Biochemist: The target is a phosphotyrosine protein phosphatase I domain-containing protein from Acidobacteriota, and the binder is an antibody Fv.

Target sequence: MTARILFVCTGNSVRSQMAEGLARALAAPGVEVASAGTHPAGVNPLALEAMRDRGIDISAQRSKRVEDLPGEFDYVITLCDDAAQNCPTLPARRARLHWSVVDPGSAAGDEHTRRQFFHQIRDDIERRLREWLGREGLLGNAR

Starting design: VH: QVQLVQSGAEVKKPGASVKVSCKAFGYTFTDHKIHWVRQAPGQGLEWVGWISPYYGLTNYAQKFQGRVTMTRDTSISTAYMELSRLRSDDTAVYYCARESFSYLLFDIWGQGTMVTVSS VL: DIQMTQSPSSVSASVGDRVTIACRASESIYNYVNWYQQRPGKAPQLLIYAADHLASGVPSRFSGSGSGTDFTLTINSLQPEDFATYYCQQDKSVLLTFGGGTKLEIK

This is the structural model for those sequences.
């Protein structure tokens, strides 16, 4: 089964970058994945680290605007925090989804606490992805 | 097989216009940007601009603003680059190239179209 | 515009040699550099992306390294098909730019 999946957050720095990397690692062959933001701010180094700690290399991924990604998407998943951010409305051929996810890049606390927040957000996104990809028949090698 | 096939060589006089076509095969044309890159004889690669075939949006290098127009016909999976007010230094091979969906890089290139501008 | 400076402009080498090609950006571009190979009379082909990731089907004798402003393409144990021109290209800016190229010739 093939699909084109887009993950969106405001900065395309943390949440959507981790979602892209996780989805690419978890999805069946023929599933294509990208991410974008409304106000791109570069990939956050702690996101790179959290993903590397999960065994996933996202260093080739880019922070970019939605307008930089041509074509239609089958699924658009927004990861904006409902309490803090406006989510963009984007067309999707099959479904639009919204997962309210706190931006760990704005978290207060010492470096250890911030790293733990990145890991928690990564793991939350992974749980949602496994469940959703499974329901859509897009999960690779897991079944 | 994924490929881009370009129109044939053109010979033009200064002041004329040229329109080069780039037809996509083996993938969904509207899912990828098409870039145009030129190469003058014995010279390096020079980026001209891109078109997003789904939206019809374009972006041109400053050097070509006002002289280049990029269009597409999605019904035949074809992108076009038109360059007007040709000069002898526009003599080059013009390539179209597909931008990868995930990584913003040029993964498929057309064979090139030689455009010769001679007085 | 971000300028990409390649050196050397040409290099002469023998089959089996190790060759290193340099590319320098006019400002920090993180790892936002790609490398292309162009054989005589052919269109360019993607070789390396994101500074050090090999494109699909590219032999492991090719490698890339660097970050910030200084980048290197290395070819270990040159093969006859490797005699070509190599270009770096930055994609940090929407205004894409290429290096001037490095022609690799048979000695």
């Amino acid at each position: 089964m093939t699909a084109r999946i887009l993950f969106v957050c405001t900065g395309n720095s943390v949440r959507s970058q981790m979602a892209e990397g996780l989805a690419r690692a978890l999805a069946a062959p023929g599933v294509e994945v990208a991410s974008a933001g409304t106000h791109p701010a570069g990939v956050n180094p702690l996101a790179l680290e959290a993903m590397r700690d999960r065994g996933i290399d996202i260093s080739a991924q880019r922070s970019k605007r939605v307008e930089d990604l041509p074509g239609e998407f089958d699924y658009v998943i927004t990861l904006c925090d409902d309490a803090a951010q406006n989510c963009p409305t984007l067309p999707a051929r099959r479904a639009r989804l919204h997962w309210s996810v706190v931006d760990p890049g704005s978290a207060a606390g010492d470096e250890h606490t911030r790293r733990q927040f990145f890991h928690q957000i990564r793991d939350d996104i992974e749980r949602r992805l496994r469940e959703w990809l499974g329901r859509e028949g897009l999960l690779g090698n897991a079944r | 097989q994924v490929q881009l096939v370009q129109s044939g060589a053109e010979v033009k006089k200064p002041g004329a216009s040229v329109k080069v076509s780039c037809k996509a095969f083996g993938y969904t044309f509207t899912d990828h940007k098409i870039h145009w890159v030129r190469q003058a004889p014995g010279q390096g690669l020079e980026w001209v601009g891109w078109i997003s075939p789904y939206y019809g949006l374009t972006n041109y290098a400053q050097k070509f603003q006002g002289r280049v127009t990029m269009t597409r016909d999605t019904s035949i999976s074809t992108a076009y680059m038109e360059l007007s007010r040709l000069r002898s230094d526009d003599t080059a091979v013009y390539y179209c190239a597909r931008e990868s969906f995930s990584y913003l890089l040029f993964d498929i290139w057309g064979q090139g179209t030689m455009v010769t501008v001679s007085s | 515009d971000i300028q990409m400076t390649q050196s050397p402009s040409s290099v002469s080498a023998s089959v089996g040699d190790r060759v290193t090609i340099a590319c320098r950006a006019s400002e920090s571009i993180y790892n936002y550099v790609n490398w292309y190979q162009q054989r005589p009379g052919k269109a360019p082909q993607l070789l390396i992306y994101a500074a050090d990731h090999l494109a699909s089907g590219v032999p492991s004798r090719f490698s890339g390294s660097g970050s910030g402003t200084d980048f290197t393409l290395t070819i270990n144990s040159l093969q006859p098909e490797d005699f070509a021109t190599y270009y770096c290209q930055q994609d940090k800016s929407v205004l894409l730019t290429f290096g001037g190229g490095t022609k690799l010739e048979i000695k």

What is the site like?

Structural biologist: It consists mostly of loops between Asp57 and Phe73, beside helical Arg24 and strand residues including Arg4. Numbering is sequential along each chain, and binder residues are marked VH or VL. All structures and outcomes here are computed, not measured.

Biochemist: How does VH F101I/VL A50Q fare?

Structural biologist: Predicted binding is reduced, so the start remains the working design. Neither has a reliable placement on the target, so contacts cannot explain the difference.

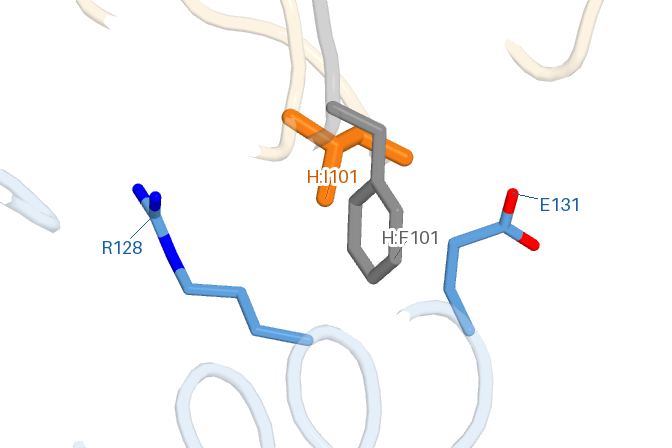
VH F101I near target Arg128 and Glu131, with the old binder overlaid on the new pose (old side chain gray, new orange, target blue). These views use one predicted model apiece and draw its polar contacts as dashes; only those that persist from model to model count as bonds in the text.

Biochemist: And VH S52N?

Structural biologist: This variant is far more likely to bind, by the model, and becomes the working design. A defined pose emerges, with VH Asn52 in CDR-H2 hydrogen bonding to the target's Glu67 backbone and resting against Pro70. The amide may reach backbone that serine's shorter side chain cannot.

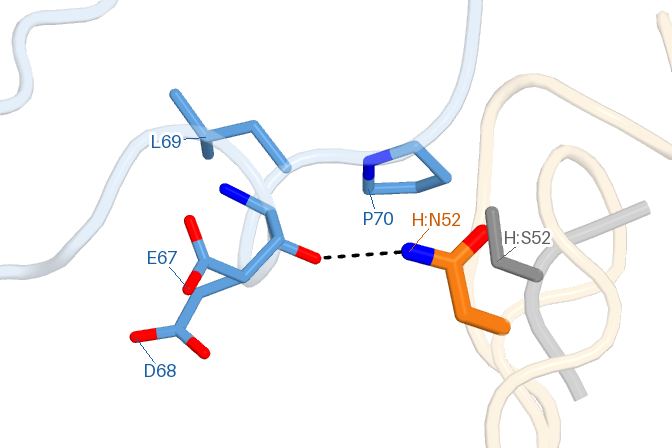
VH S52N beside target Glu67, Asp68, Leu69 and Pro70.

Biochemist: What about VH Y103M?

Structural biologist: It reduces predicted binding. Methionine at this CDR-H3 position still meets target Ala60 but loses tyrosine's hydrogen bond to Arg24, suggesting that hydrophobic contact alone is insufficient.

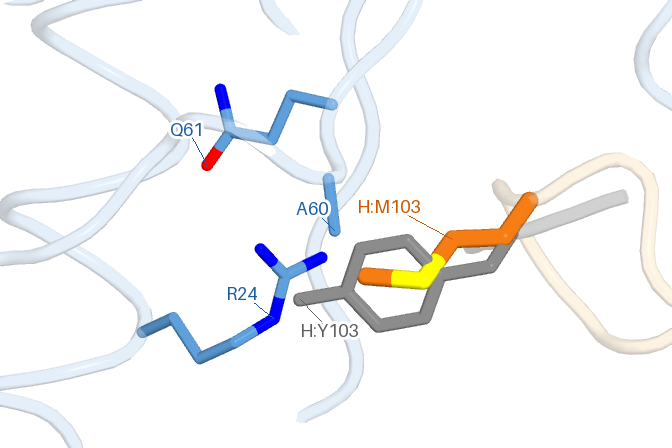
VH Y103M with target Arg24, Ala60 and Gln61.

Biochemist: What does VH D31E/L104E do?

Structural biologist: Predicted binding improves, and both swaps carry forward. In CDR-H1, VH Glu31 keeps the salt bridge to target Arg4, though it approaches the like-charged Glu32. In CDR-H3, VH Glu104 trades leucine's contact with target Arg62 for a salt bridge to Lys64. An acid plausibly suits that basic stretch, but this variant cannot apportion the credit.

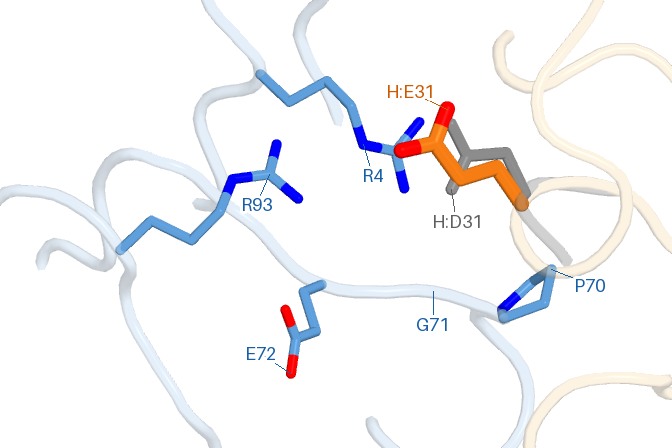
VH D31E near target Arg4, Pro70 and Glu72.

Biochemist: How about VH K33L/VL Y49R?

Structural biologist: The model makes it less likely to bind. Either residue at VH 33 contacts target Pro70, but arginine only grazes Ala60, where the framework's VL Tyr49 packs. VH Tyr103 also shifts its packing from target Arg24 and Ala60 to Glu20 and Arg62. Either swap could be responsible.

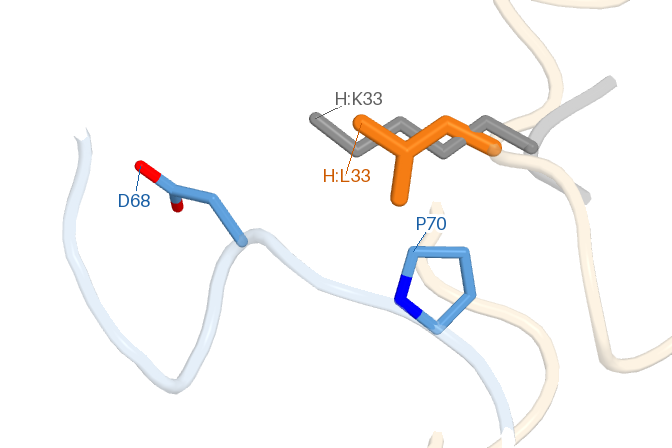
VH K33L beside target Asp68 and Pro70.

Biochemist: And VH E31D alone?

Structural biologist: Predicted binding falls, so glutamate stays. Both acids pair with target Arg4, aspartate avoids the close approach to Glu32, and VL His53 gains a hydrogen bond to target Ser59. The contacts therefore don't explain the preference.

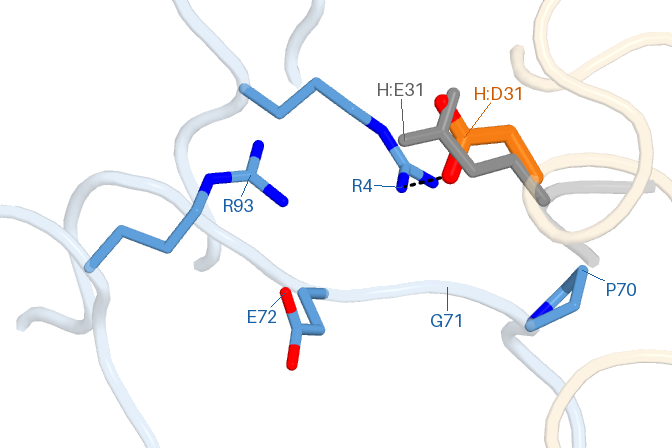
VH E31D near target Arg4, Pro70 and Glu72.

Biochemist: What happens with VH Y54G/S102N?

Structural biologist: Predicted binding is greatly reduced. Glycine removes the CDR-H2 ring lying across target Pro70, Gly71 and Glu72. VH Asn102 hydrogen bonds to target Glu20 and Lys64, whereas serine only brushes Arg24 and Val33. Meanwhile VH Glu104 switches from target Lys64 to Arg62, and VH Asn52 loses its backbone bond. The missing ring, the rearrangement or both may be costly.

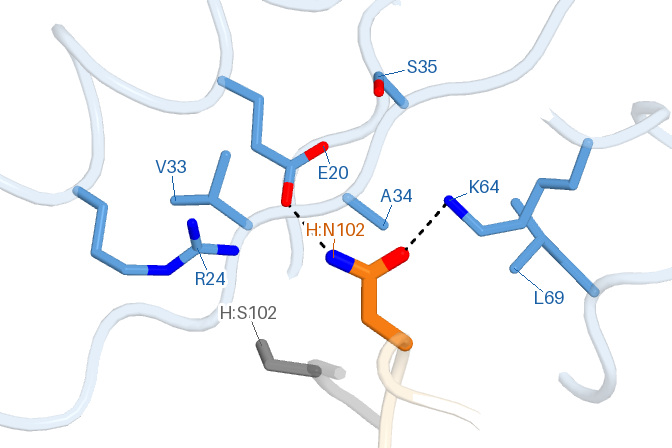
VH S102N among target Glu20, Arg24, Ala34 and Lys64.

Biochemist: And VH Y103G/VL D52S?

Structural biologist: By the model, it is far less likely to bind, and no dependable pose remains. VH Tyr103 in the working design engages target Arg24 and Ala60, while VL Asp52 in CDR-L2 makes no lasting contact, so I suspect the tyrosine's loss.

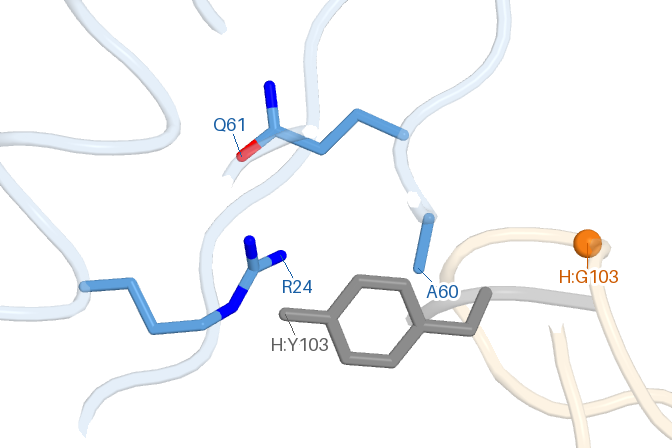
VH Y103G overlaid on the earlier design's pose, with target Arg24, Ala60 and Gln61.

Biochemist: What does VH Y103G do by itself?

Structural biologist: It also sharply reduces predicted binding, so this swap alone suffices. Glycine holds no steady contact, and the salt bridge from VH Glu104 to target Lys64 disappears. The tyrosine may both cover the target and steady its own loop.

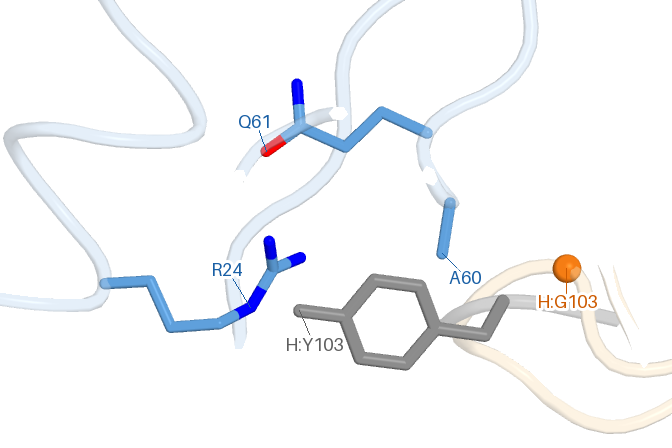
VH Y103G with target Arg24, Ala60 and Gln61.

Biochemist: How does VH E31S/K33V compare?

Structural biologist: Predicted binding is lower. Serine replaces the salt bridge to target Arg4 with hydrogen bonds, and valine preserves contact with Pro70. Losing either CDR-H1 charge might matter, but their effects aren't separated.

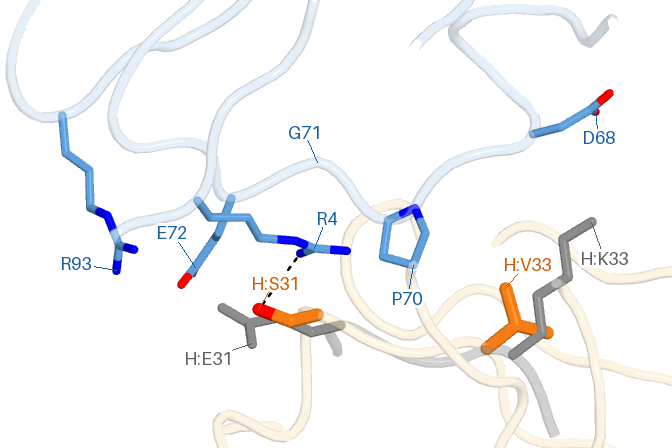
VH E31S/K33V near target Arg4, Asp68 and Pro70.

Biochemist: And VL Y49R/D91E?

Structural biologist: That pair is less likely to bind, by the model. VL Glu91 in CDR-L3 forms a salt bridge with target Arg62, which aspartate hardly reaches. However, VL Arg49 gives up most of the contact with target Ala60, and VH Glu104 loses its bridge to Lys64. The new charge pair apparently doesn't compensate.

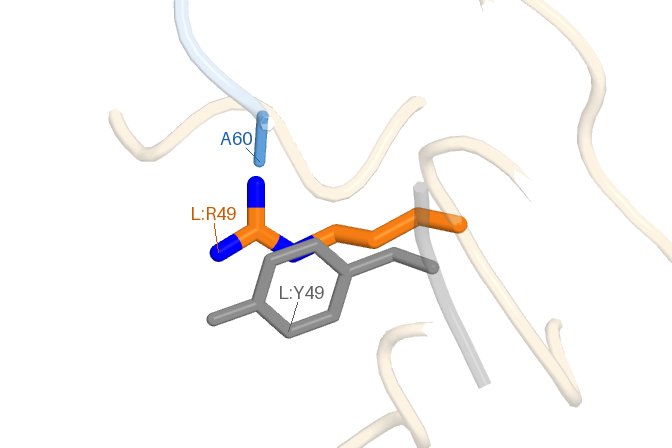
VL Y49R beside target Ala60.

Biochemist: What about VL A50M?

Structural biologist: Predicted binding drops steeply, and the pose becomes uncertain. VL Ala50 in CDR-L2 sits against target Ala60, probably with too little room for methionine.

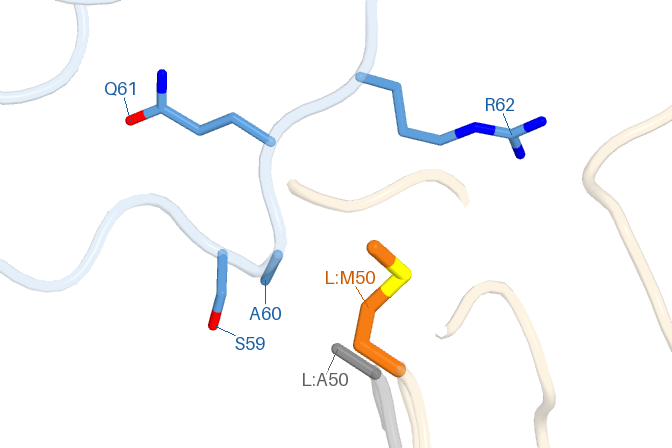
VL A50M with target Ser59, Ala60, Gln61 and Arg62.

Biochemist: And VH T30R/VL A50L?

Structural biologist: This variant is much less likely to bind, by the model, and has no reliable placement. Leucine may likewise crowd target Ala60. Yet VH Thr30 in CDR-H1 makes a backbone-to-backbone hydrogen bond with target Gly71, which arginine could disturb.

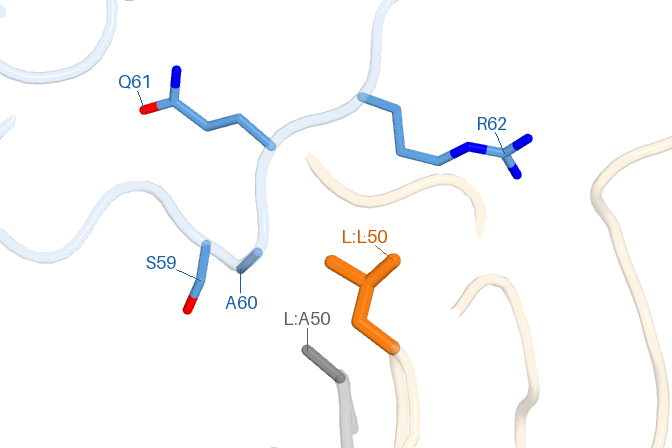
VL A50L with target Ser59, Ala60, Gln61 and Arg62.

Biochemist: What comes of VH H32M?

Structural biologist: The swap reduces predicted binding. Histidine in CDR-H1 skims target Pro70, methionine skims Pro70 and Arg4, and contacts are gained elsewhere, so the interface offers no clear reason.

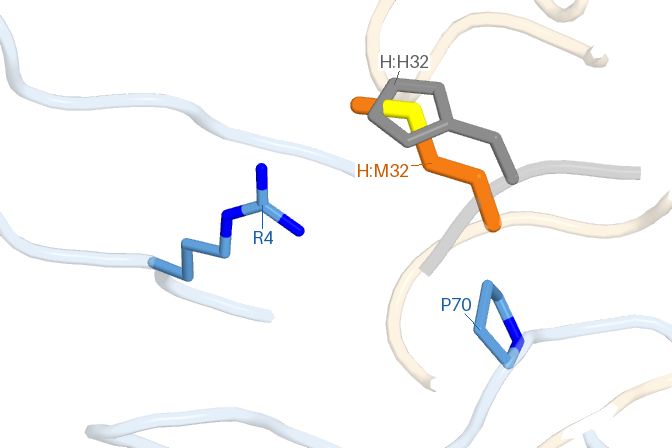
VH H32M near target Arg4 and Pro70.

Biochemist: How about VH E31N/Y55R?

Structural biologist: Predicted binding is improved, and both swaps join the working design. VH Asn31 still lies against target Arg4, without the salt bridge or the like charge near Glu32. In CDR-H2, VH Arg55 hydrogen bonds to the backbone of target Glu67, a residue tyrosine only leans on, while VH Asn52 moves its bond to the Asp68 backbone. Less repulsion or better backbone bonding could explain the gain.

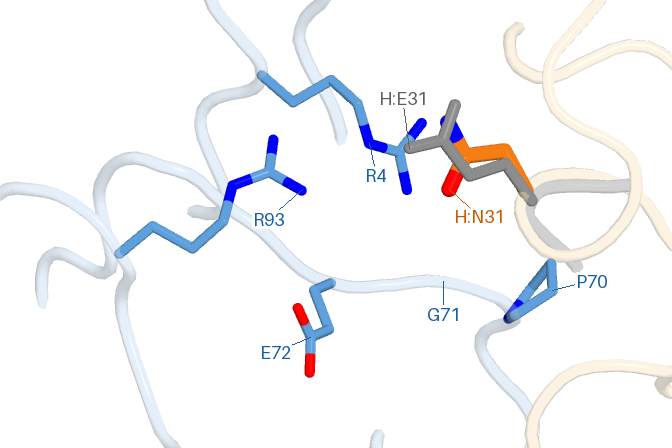
VH E31N near target Arg4, Pro70 and Glu72.

Biochemist: Which design ranks highest overall?

Structural biologist: That one, carrying VH D31N/S52N/Y55R/L104E relative to the start. Its predicted binding is far better, and its modelled interface is confident.

Final design: VH: QVQLVQSGAEVKKPGASVKVSCKAFGYTFTNHKIHWVRQAPGQGLEWVGWINPYRGLTNYAQKFQGRVTMTRDTSISTAYMELSRLRSDDTAVYYCARESFSYELFDIWGQGTMVTVSS VL: DIQMTQSPSSVSASVGDRVTIACRASESIYNYVNWYQQRPGKAPQLLIYAADHLASGVPSRFSGSGSGTDFTLTINSLQPEDFATYYCQQDKSVLLTFGGGTKLEIK

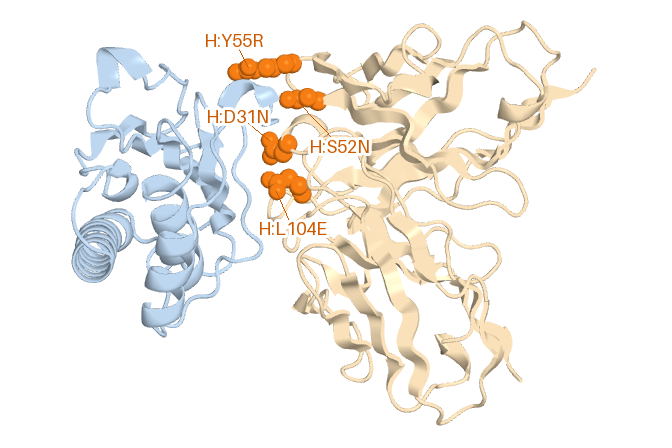
The final complex, with the target pale blue, the binder pale orange and side chains differing from the start as orange spheres.

Biochemist: So what does this target want from a binder?

Structural biologist: The predictions favor hydrogen bond donors facing the target backbone from Glu67 to Leu69, most clearly VH Asn52. They also favor VH Arg55 there, VH Asn31 against target Arg4 and acidic VH Glu104 by Lys64, though each is supported only as part of a pair.

Aromatics supply much of the modelled packing: VH Tyr103 on target Arg24 and Ala60, VH Tyr54 over Pro70 to Glu72, VH Phe101 on the strands and Phe73, and VL Tyr49 on Ala60. Only VH Tyr103 is tested alone. The predictions favor keeping those rings, VH His32 and a small residue at VL 50, and avoiding new polar contacts that come at the expense of existing packing or the Lys64 salt bridge.